# Mutating an antibody Fv against a bacterial DUF4258 domain-containing protein

Our target is a bacterial DUF4258 domain-containing protein: MNDIVAIVKKIKNRQYEFSKHAVDQTISRDISVSEVEQAISDNAVIIEDYPNDKYGPSCLILGYTQNGRPLHIQCSYPSRWLIKIITLYQPNPELWLENRVRKSK

Our starting Fv, numbered sequentially along each chain: VH: QVQLQQSDAELVKPGASVKISCKASGYNSILYIMHWVKQKPEQGLEWIGYIFQLFDIIKYNEKFKGKATLTADKSSSTAYMQLNSLTSEDSAVYFCKMQGVRYWGQGTTLTVSS VL: DIVMTQSQKFMSTSLGNRVSVTCKASQNVDNRLAWFQQKPGQSPKTLIYSYGWRHSGVPDRFTGSGSGTDFTLTINNVQSEDLAEYFCQQYYSFPRTFGGGTKLEIK

A model of the two together, with the target as the first chain:
Amino acid sequence: MNDIVAIVKKIKNRQYEFSKHAVDQTISRDISVSEVEQAISDNAVIIEDYPNDKYGPSCLILGYTQNGRPLHIQCSYPSRWLIKIITLYQPNPELWLENRVRKSK
Amino acid sequence: QVQLQQSDAELVKPGASVKISCKASGYNSILYIMHWVKQKPEQGLEWIGYIFQLFDIIKYNEKFKGKATLTADKSSSTAYMQLNSLTSEDSAVYFCKMQGVRYWGQGTTLTVSS
Amino acid sequence: DIVMTQSQKFMSTSLGNRVSVTCKASQNVDNRLAWFQQKPGQSPKTLIYSYGWRHSGVPDRFTGSGSGTDFTLTINNVQSEDLAEYFCQQYYSFPRTFGGGTKLEIK
Repeated sequence: MNDIVAIVKKIKNRQYEFSKHAVDQTISRDISVSEVEQAISDNAVIIEDYPNDKYGPSCLILGYTQNGRPLHIQCSYPSRWLIKIITLYQPNPELWLENRVRKSK
Repeated sequence: QVQLQQSDAELVKPGASVKISCKASGYNSILYIMHWVKQKPEQGLEWIGYIFQLFDIIKYNEKFKGKATLTADKSSSTAYMQLNSLTSEDSAVYFCKMQGVRYWGQGTTLTVSS
Repeated sequence: DIVMTQSQKFMSTSLGNRVSVTCKASQNVDNRLAWFQQKPGQSPKTLIYSYGWRHSGVPDRFTGSGSGTDFTLTINNVQSEDLAEYFCQQYYSFPRTFGGGTKLEIK
């Protein structure tokens, strides 16, 4: 089907890895690995596309943990054997409208 | 829901070592980041360090390097903190706290008697 | 290290009142601040993370506000079970540091 369905399937099968940056961000931003797996679920959506990112093609996913915490997760597309988690954070409401759309120029 | 069960209180002599355990239940232990915190009744809370078992990453508060050693056992979902060369200043309640989880461990009281 | 200051060591209130517990950081911690509740004889538990996000099971009468250096935990409609000590913690940088705590008593 589409890329988000394939990404979710790989995350469920633990076919992913963290970049060193993403490991550091998980720790420094008080995010658990379980929260990443919760957020990249059947209700996750791709909200931005980065086909020419300097670290290769990637996308930004919006997902919610079981407790309703919003997360933004940048990851590689599913053509890789392992999905690479590139960066992650809880979206700042001053920068994002409803966690989905970047606010103002 | 995650529950964290810590080992029983310890009464030890100066110079000894102690190993405090923190067992996680209701959660996949390989995915956890476990923090350890020291509490003295009138001196507040101090962060000791964390262990991130999935990536074999351990970070210590500089104040506790050489005092504390953090380890974990994936098969038993248990994290450990060993405290070495104990003095009366190490007498406190020690908590484990899993990152992203609301509840902390119940605490382990360590008394170092002279 | 980033020093977290809770200037009020004790607060006293009555059931149903609104109280505010403050926390000040020695430098900008952005929104990476958490609030914990510790009831007498119990271990702490997490109430609130960044941007006022409440953990599941935390009553909505608990709200968090502020950013940068000045943060507030507000408890609306105070209940008897809110008798506790409240701590802030920054997770902006290492080492993680805690405020000294504010003990809430209910008349």

Every structure and binding effect here is computed, not measured.

## Heavy-chain Phe52Arg + light-chain Arg32Asn

We begin by swapping a ring for a positive charge and removing a charge elsewhere. The starting design, our reference until something beats it, has no reliable placement on the target, so the old contacts are unknown. The predicted effect on its hold: looser. The variant cannot be placed either, leaving no contacts to explain why.

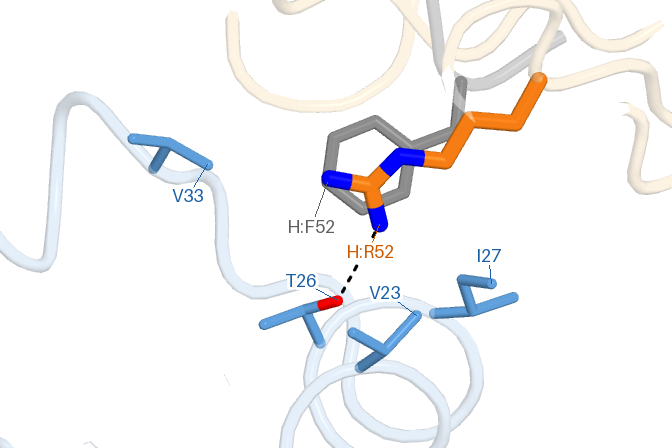
Heavy-chain Phe52Arg, old side chain gray and new orange, with target Val23, Thr26, Ile27 and Val33 in blue. Each close-up shows one of several predicted models, with close polar atoms joined by dashes; only those that persist from model to model count as bonds in the text.

## Heavy-chain Ile33Val + Tyr50Met

These mutations trim side chains in CDR-H1 and CDR-H2, again with unknown contacts. This variant is predicted to be much the stronger binder and becomes the reference. Heavy-chain Met50 rests against target Ile27, which heavy-chain Val33 grazes. The pair may fit better around that hydrophobic residue, but we cannot credit either alone.

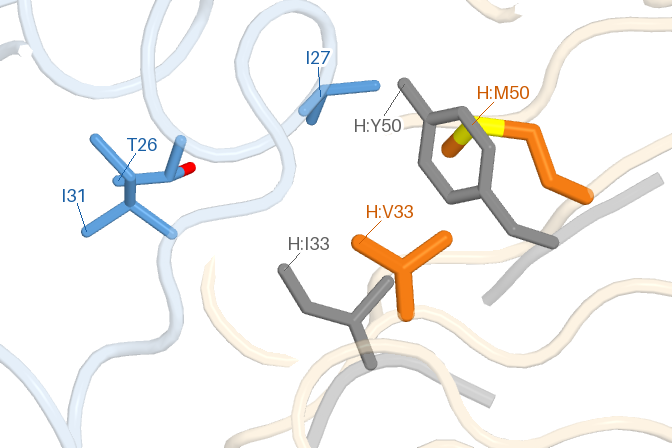
Heavy-chain Ile33Val + Tyr50Met with target Thr26, Ile27 and Ile31.

## Heavy-chain Leu31Gln + Gly100Ser

Leu31 in CDR-H1 only brushes target Val33, as Gly100 in CDR-H3 does target Glu35. The variant shows improved predicted binding, so both mutations carry forward. The glutamine lightly touches target Arg14 and Val33, while the serine lies against target Asp30 and hydrogen-bonds to it through its own backbone. Anchoring Asp30 may help, though contacts also shift elsewhere.

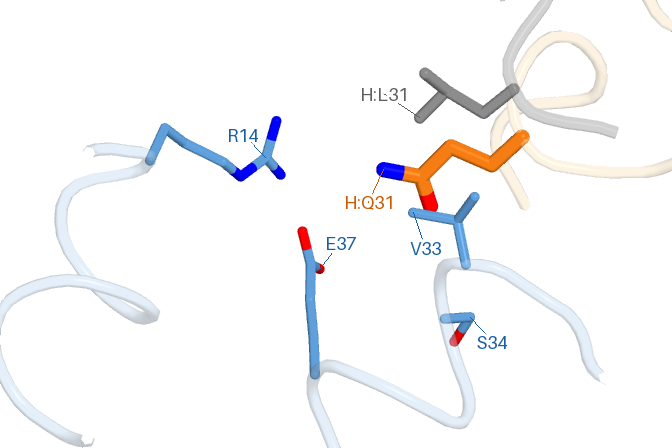
Heavy-chain Leu31Gln with target Arg14, Val33, Ser34 and Glu37.

## Heavy-chain Leu54Val + light-chain Tyr51Ser

Leu54 in CDR-H2 skims target Val33, and Tyr51 in CDR-L2 covers target Gln90, Asn92 and Pro93. With both shortened, the modelled hold loosens greatly. No dependable binding position remains. Serine probably cannot replace a broad ring against that loop, though the valine may share the blame.

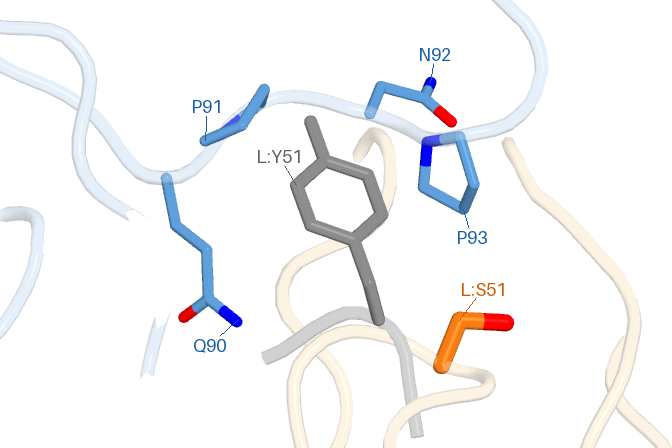
Light-chain Tyr51Ser with target Gln90, Pro91, Asn92 and Pro93.

## Heavy-chain Gln31Gly + light-chain Trp53Thr

Here we remove the glutamine near target Arg14 and Val33, and a CDR-L2 tryptophan spanning target Gly68, Arg69 and Pro70. The computed effect: a looser hold. The glycine makes a backbone-to-backbone hydrogen bond with target Val33, and the threonine bonds to target Gln90. These apparently fail to repay the packing lost at light-chain position 53 and nearby Tyr51.

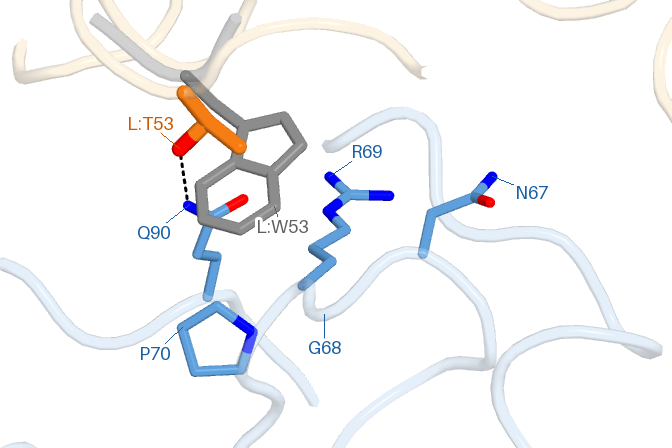
Light-chain Trp53Thr with target Gly68, Arg69, Pro70 and Gln90.

## Heavy-chain Phe55Leu + light-chain Ser50Asn

Phe55 in CDR-H2 sits against target Phe18 and Val23, while Ser50 in CDR-L2 hydrogen-bonds to target Gln90. Replacing both gives a far weaker predicted binder, with no trustworthy placement. Leucine may cover the hydrophobic patch poorly, or asparagine may not fit where serine does.

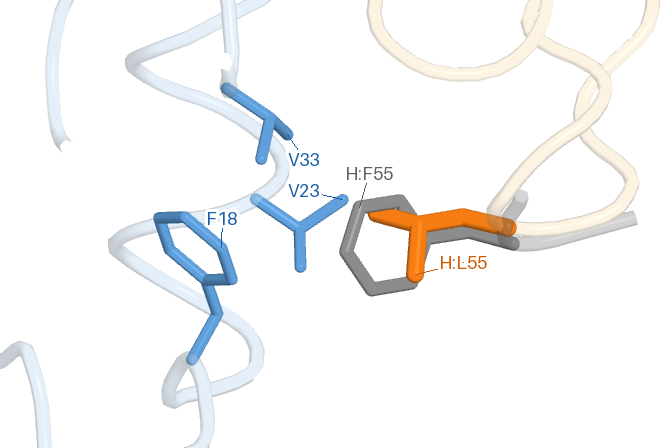
Heavy-chain Phe55Leu with target Phe18, Val23 and Val33.

## Light-chain Tyr51Leu + Phe94Tyr

Light-chain Tyr51 lies along the target's Gln90 loop, and Phe94 in CDR-L3 meets target Ile27. This variant shows sharply reduced predicted binding. The new tyrosine keeps the Ile27 contact and adds a hydrogen bond to its backbone, but the leucine finds no lasting partner. Losing the loop contact is the likelier cause.

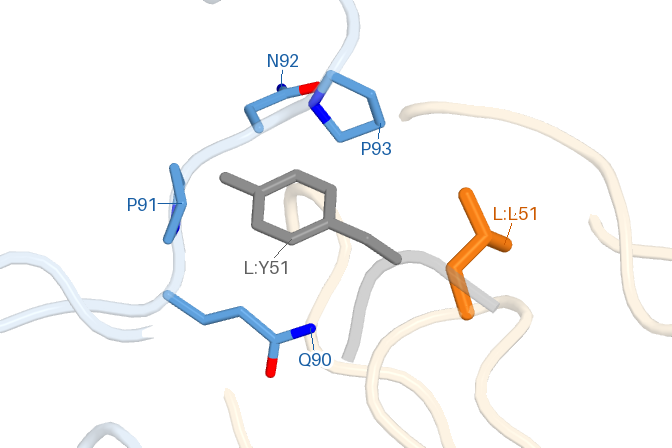
Light-chain Tyr51Leu with target Gln90, Pro91, Asn92 and Pro93.

## Heavy-chain Tyr27Phe + Phe55Asn

Tyr27 in CDR-H1 has no consistent target contact, whereas heavy-chain Phe55 covers target Phe18 and Val23. With these mutations, the predicted hold loosens severely, and the Fv's position becomes uncertain. We can suspect the asparagine, since a small polar amide is a poor match for a hydrophobic surface.

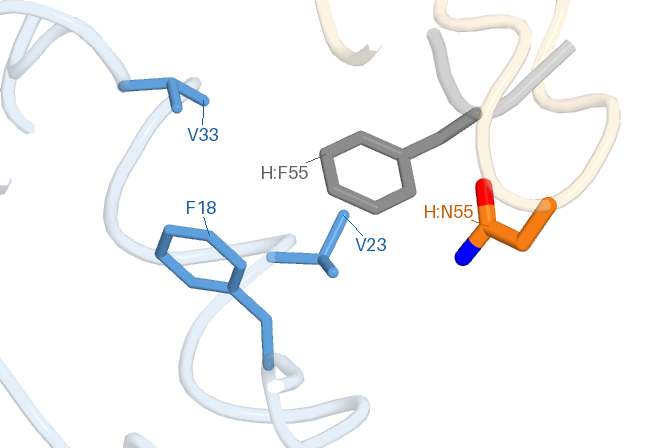
Heavy-chain Phe55Asn with target Phe18, Val23 and Val33.

## Heavy-chain Ile57Ser + light-chain Trp53Phe

Now we shrink Ile57 in CDR-H2, which leans on target Ile27, and the tryptophan over target Gly68 to Pro70. The modelled effect: a looser grip. The serine hardly reaches Ile27, and the phenylalanine meets target Asn67, Gly68 and Arg69 but leaves Pro70. Either loss of nonpolar contact could be responsible.

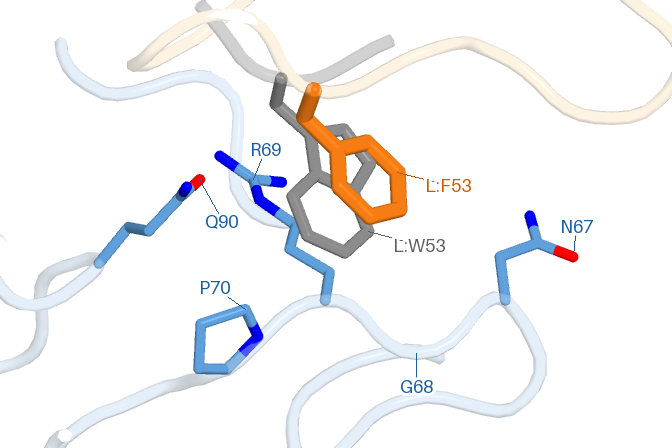
Light-chain Trp53Phe with target Asn67, Gly68, Arg69 and Pro70.

## Heavy-chain Phe55Val + light-chain Arg32Ser

The phenylalanine contacts target Phe18 and Val23. Arg32 in CDR-L1 hydrogen-bonds to target Ser28 and lies against target Arg29, despite their like charges. The variant is predicted to be the weaker binder. Valine keeps only Val23, and serine merely brushes Ser28, so lost contact seems to outweigh any relief from repulsion.

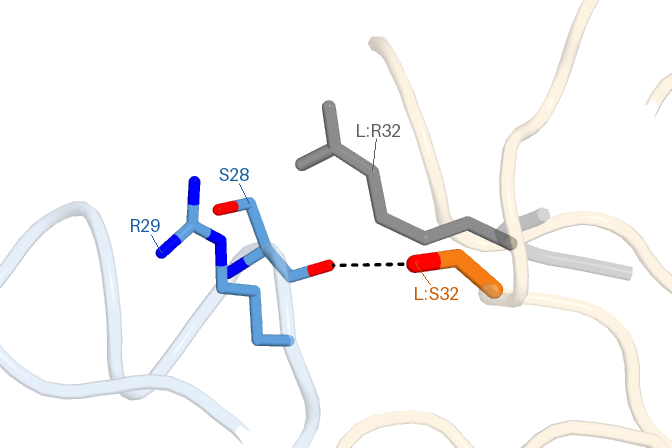
Light-chain Arg32Ser with target Ser28 and Arg29.

## Heavy-chain Tyr32Asp + light-chain Tyr51Phe

Tyr32 in CDR-H1 rests on target Ser32 and Ser34, and light-chain Tyr51 on the target's Gln90 loop. The variant shows greatly reduced computed binding. The aspartate just reaches Ser32, the phenylalanine loses the loop, and heavy-chain Ser100 and Val101 release target Asp30. The light-chain hydroxyl may matter, but so may a new negative charge near an acidic surface.

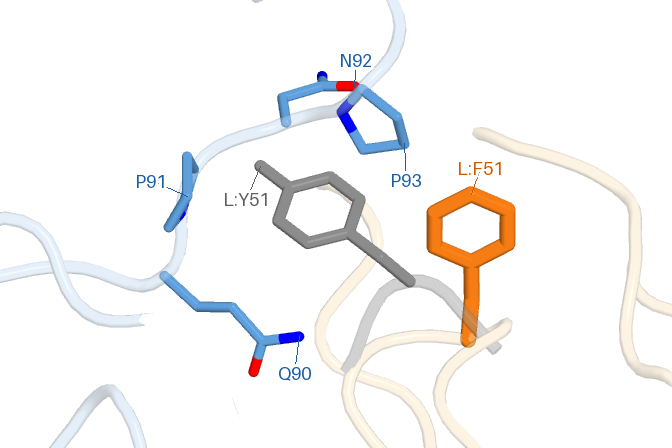
Light-chain Tyr51Phe with target Gln90, Pro91, Asn92 and Pro93.

## Heavy-chain Gln99Leu + light-chain Arg32Asn

Gln99 in CDR-H3 grazes target Asp30, Ile31 and Ser32, while the arginine engages target Ser28 and Arg29. With both replaced, the predicted hold loosens. The leucine settles against Ser32 and the asparagine bonds to Ser28's backbone. However, the Arg29 contact disappears and light-chain Tyr91 leaves target Asp30, which may outweigh those gains.

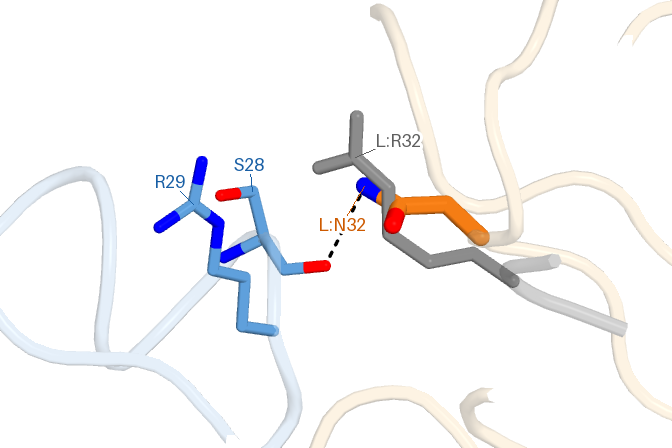
Light-chain Arg32Asn with target Ser28 and Arg29.

## Heavy-chain Met50Tyr + Leu54Phe

The methionine against target Ile27 reverts to tyrosine, and the leucine skimming target Val33 becomes aromatic. The predicted effect: a tighter hold, making this the reference. The tyrosine keeps the Ile27 contact, and the phenylalanine packs against Val33. Heavy-chain Gln31 also gains hydrogen bonds to target Glu37 and the target Val33 backbone. Plausibly, the phenylalanine fills a gap and helps seat CDR-H1, though we cannot separate the mutations.

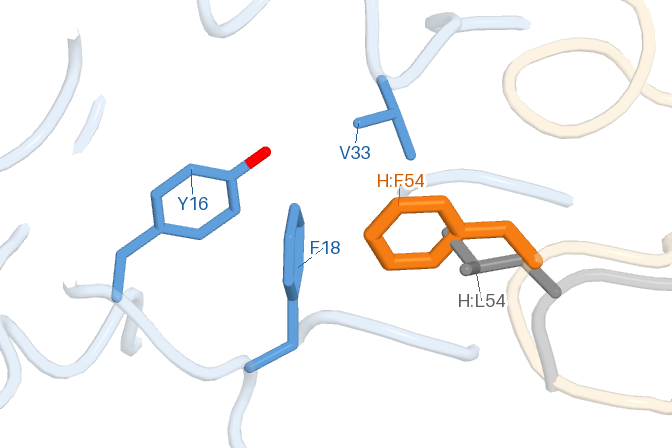
Heavy-chain Leu54Phe with target Tyr16, Phe18 and Val33.

## Heavy-chain Arg102Phe + light-chain Arg96Gly

Arg102 in CDR-H3 forms salt bridges with target Asp30 and Glu35 but sits near target Arg69. Arg96 in CDR-L3 hydrogen-bonds to the target backbone at Ile27 and Ser28. The variant is predicted to be neither clearly stronger nor weaker, so the reference stays. The phenylalanine touches only lightly and the glycine makes no steady contact. Reduced repulsion and a new backbone hydrogen bond from heavy-chain Val101 to target Asp30 may compensate.

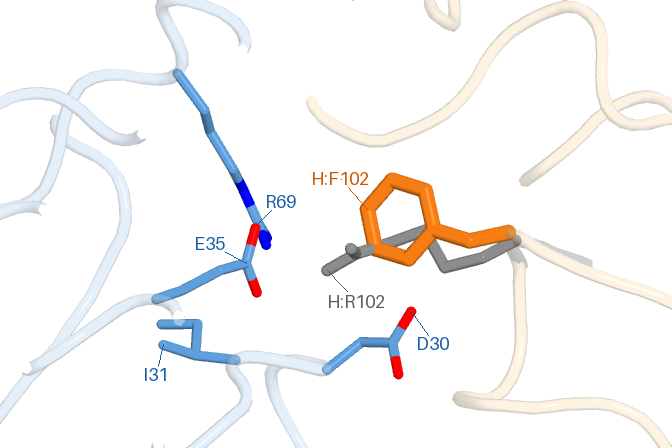
Heavy-chain Arg102Phe with target Asp30, Ile31, Glu35 and Arg69.

## Heavy-chain Phe54Leu + Val101Pro

The phenylalanine presses on target Val33, and Val101 in CDR-H3 brushes target Asp30. This variant shows much poorer predicted binding and cannot be reliably placed. Earlier references dock with leucine at heavy-chain 54, so suspicion falls more on proline, which restricts the loop and lacks a backbone NH to offer Asp30.

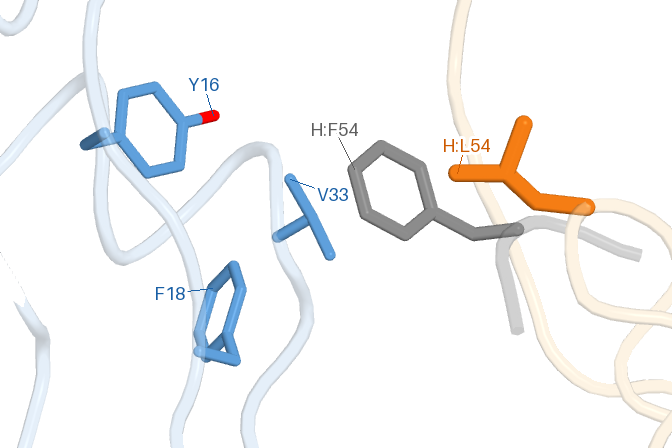
Heavy-chain Phe54Leu with target Tyr16, Phe18 and Val33.

## Heavy-chain Phe52Met + Arg102His

Phe52 in CDR-H2 contacts target Thr26, Ile27 and Val33, while the arginine bridges target Asp30 and Glu35 beside Arg69. With these mutations, the modelled hold tightens, and both are kept. The methionine packs against Ile27, and the histidine only grazes the arginine's neighbors. Heavy-chain Val33 and Phe55 now close onto target Ile27, and heavy-chain Gln99 hydrogen-bonds to target Asp30. Flexible methionine may let its neighbors settle, while mostly neutral histidine may ease repulsion from Arg69.

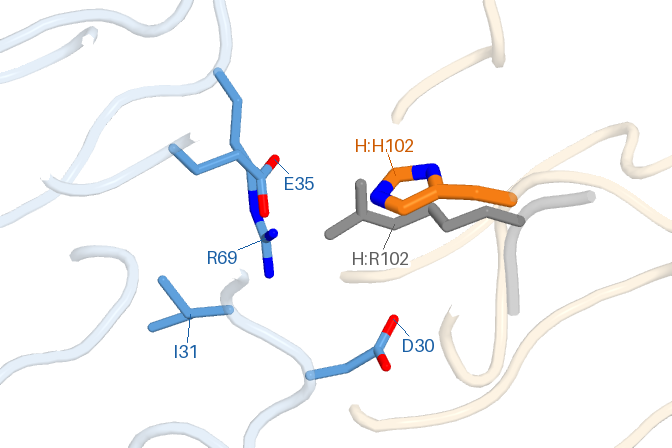
Heavy-chain Arg102His with target Asp30, Ile31, Glu35 and Arg69.

## What this target wants from a binder

Our best design carries heavy-chain Leu31Gln + Ile33Val + Phe52Met + Leu54Phe + Gly100Ser + Arg102His, with the light chain unchanged. It has a confidently modelled interface and is predicted to bind far better than the start.

Its sequence: VH: QVQLQQSDAELVKPGASVKISCKASGYNSIQYVMHWVKQKPEQGLEWIGYIMQFFDIIKYNEKFKGKATLTADKSSSTAYMQLNSLTSEDSAVYFCKMQSVHYWGQGTTLTVSS VL: DIVMTQSQKFMSTSLGNRVSVTCKASQNVDNRLAWFQQKPGQSPKTLIYSYGWRHSGVPDRFTGSGSGTDFTLTINNVQSEDLAEYFCQQYYSFPRTFGGGTKLEIK

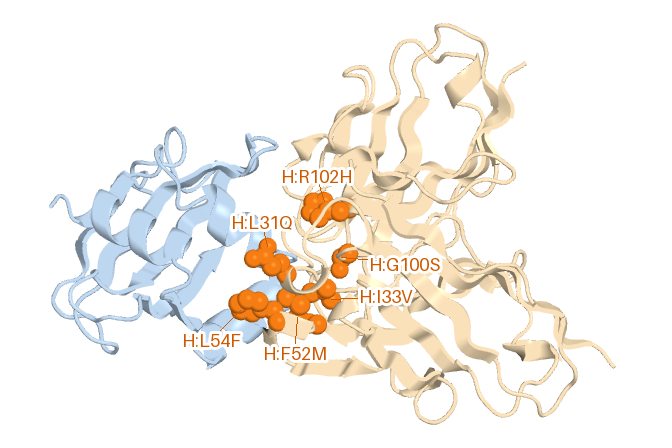
The final complex, target pale blue and binder pale orange, with side chains that differ from the start as orange spheres.

The predictions favor a hydrophobic center. Heavy-chain Val33, Met52 and Tyr50 (methionine also serves there) join light-chain Phe94 around target Ile27. Heavy-chain Phe54 and Phe55 together cover target Tyr16, Phe18, Val23 and Val33.

Beside this, they favor neutral hydrogen-bond donors: heavy-chain Gln99, Ser100 and the Val101 backbone for target Asp30, heavy-chain Gln31 for target Glu37, and heavy-chain Tyr32 for target Ser34. Salt bridges from heavy-chain 102 appear dispensable.

On the light chain, they favor Ser50 and Tyr51 against the target's Gln90 loop, Trp53 across target Gly68 to Pro70, and the long Arg32 against target Arg29.

They disfavor smaller side chains at heavy-chain 55 or light-chain 32, 51 and 53, and probably proline at heavy-chain 101. Because every mutation comes paired with another, these remain inferences, but a new hydrogen bond repeatedly appears unable to make up for lost packing.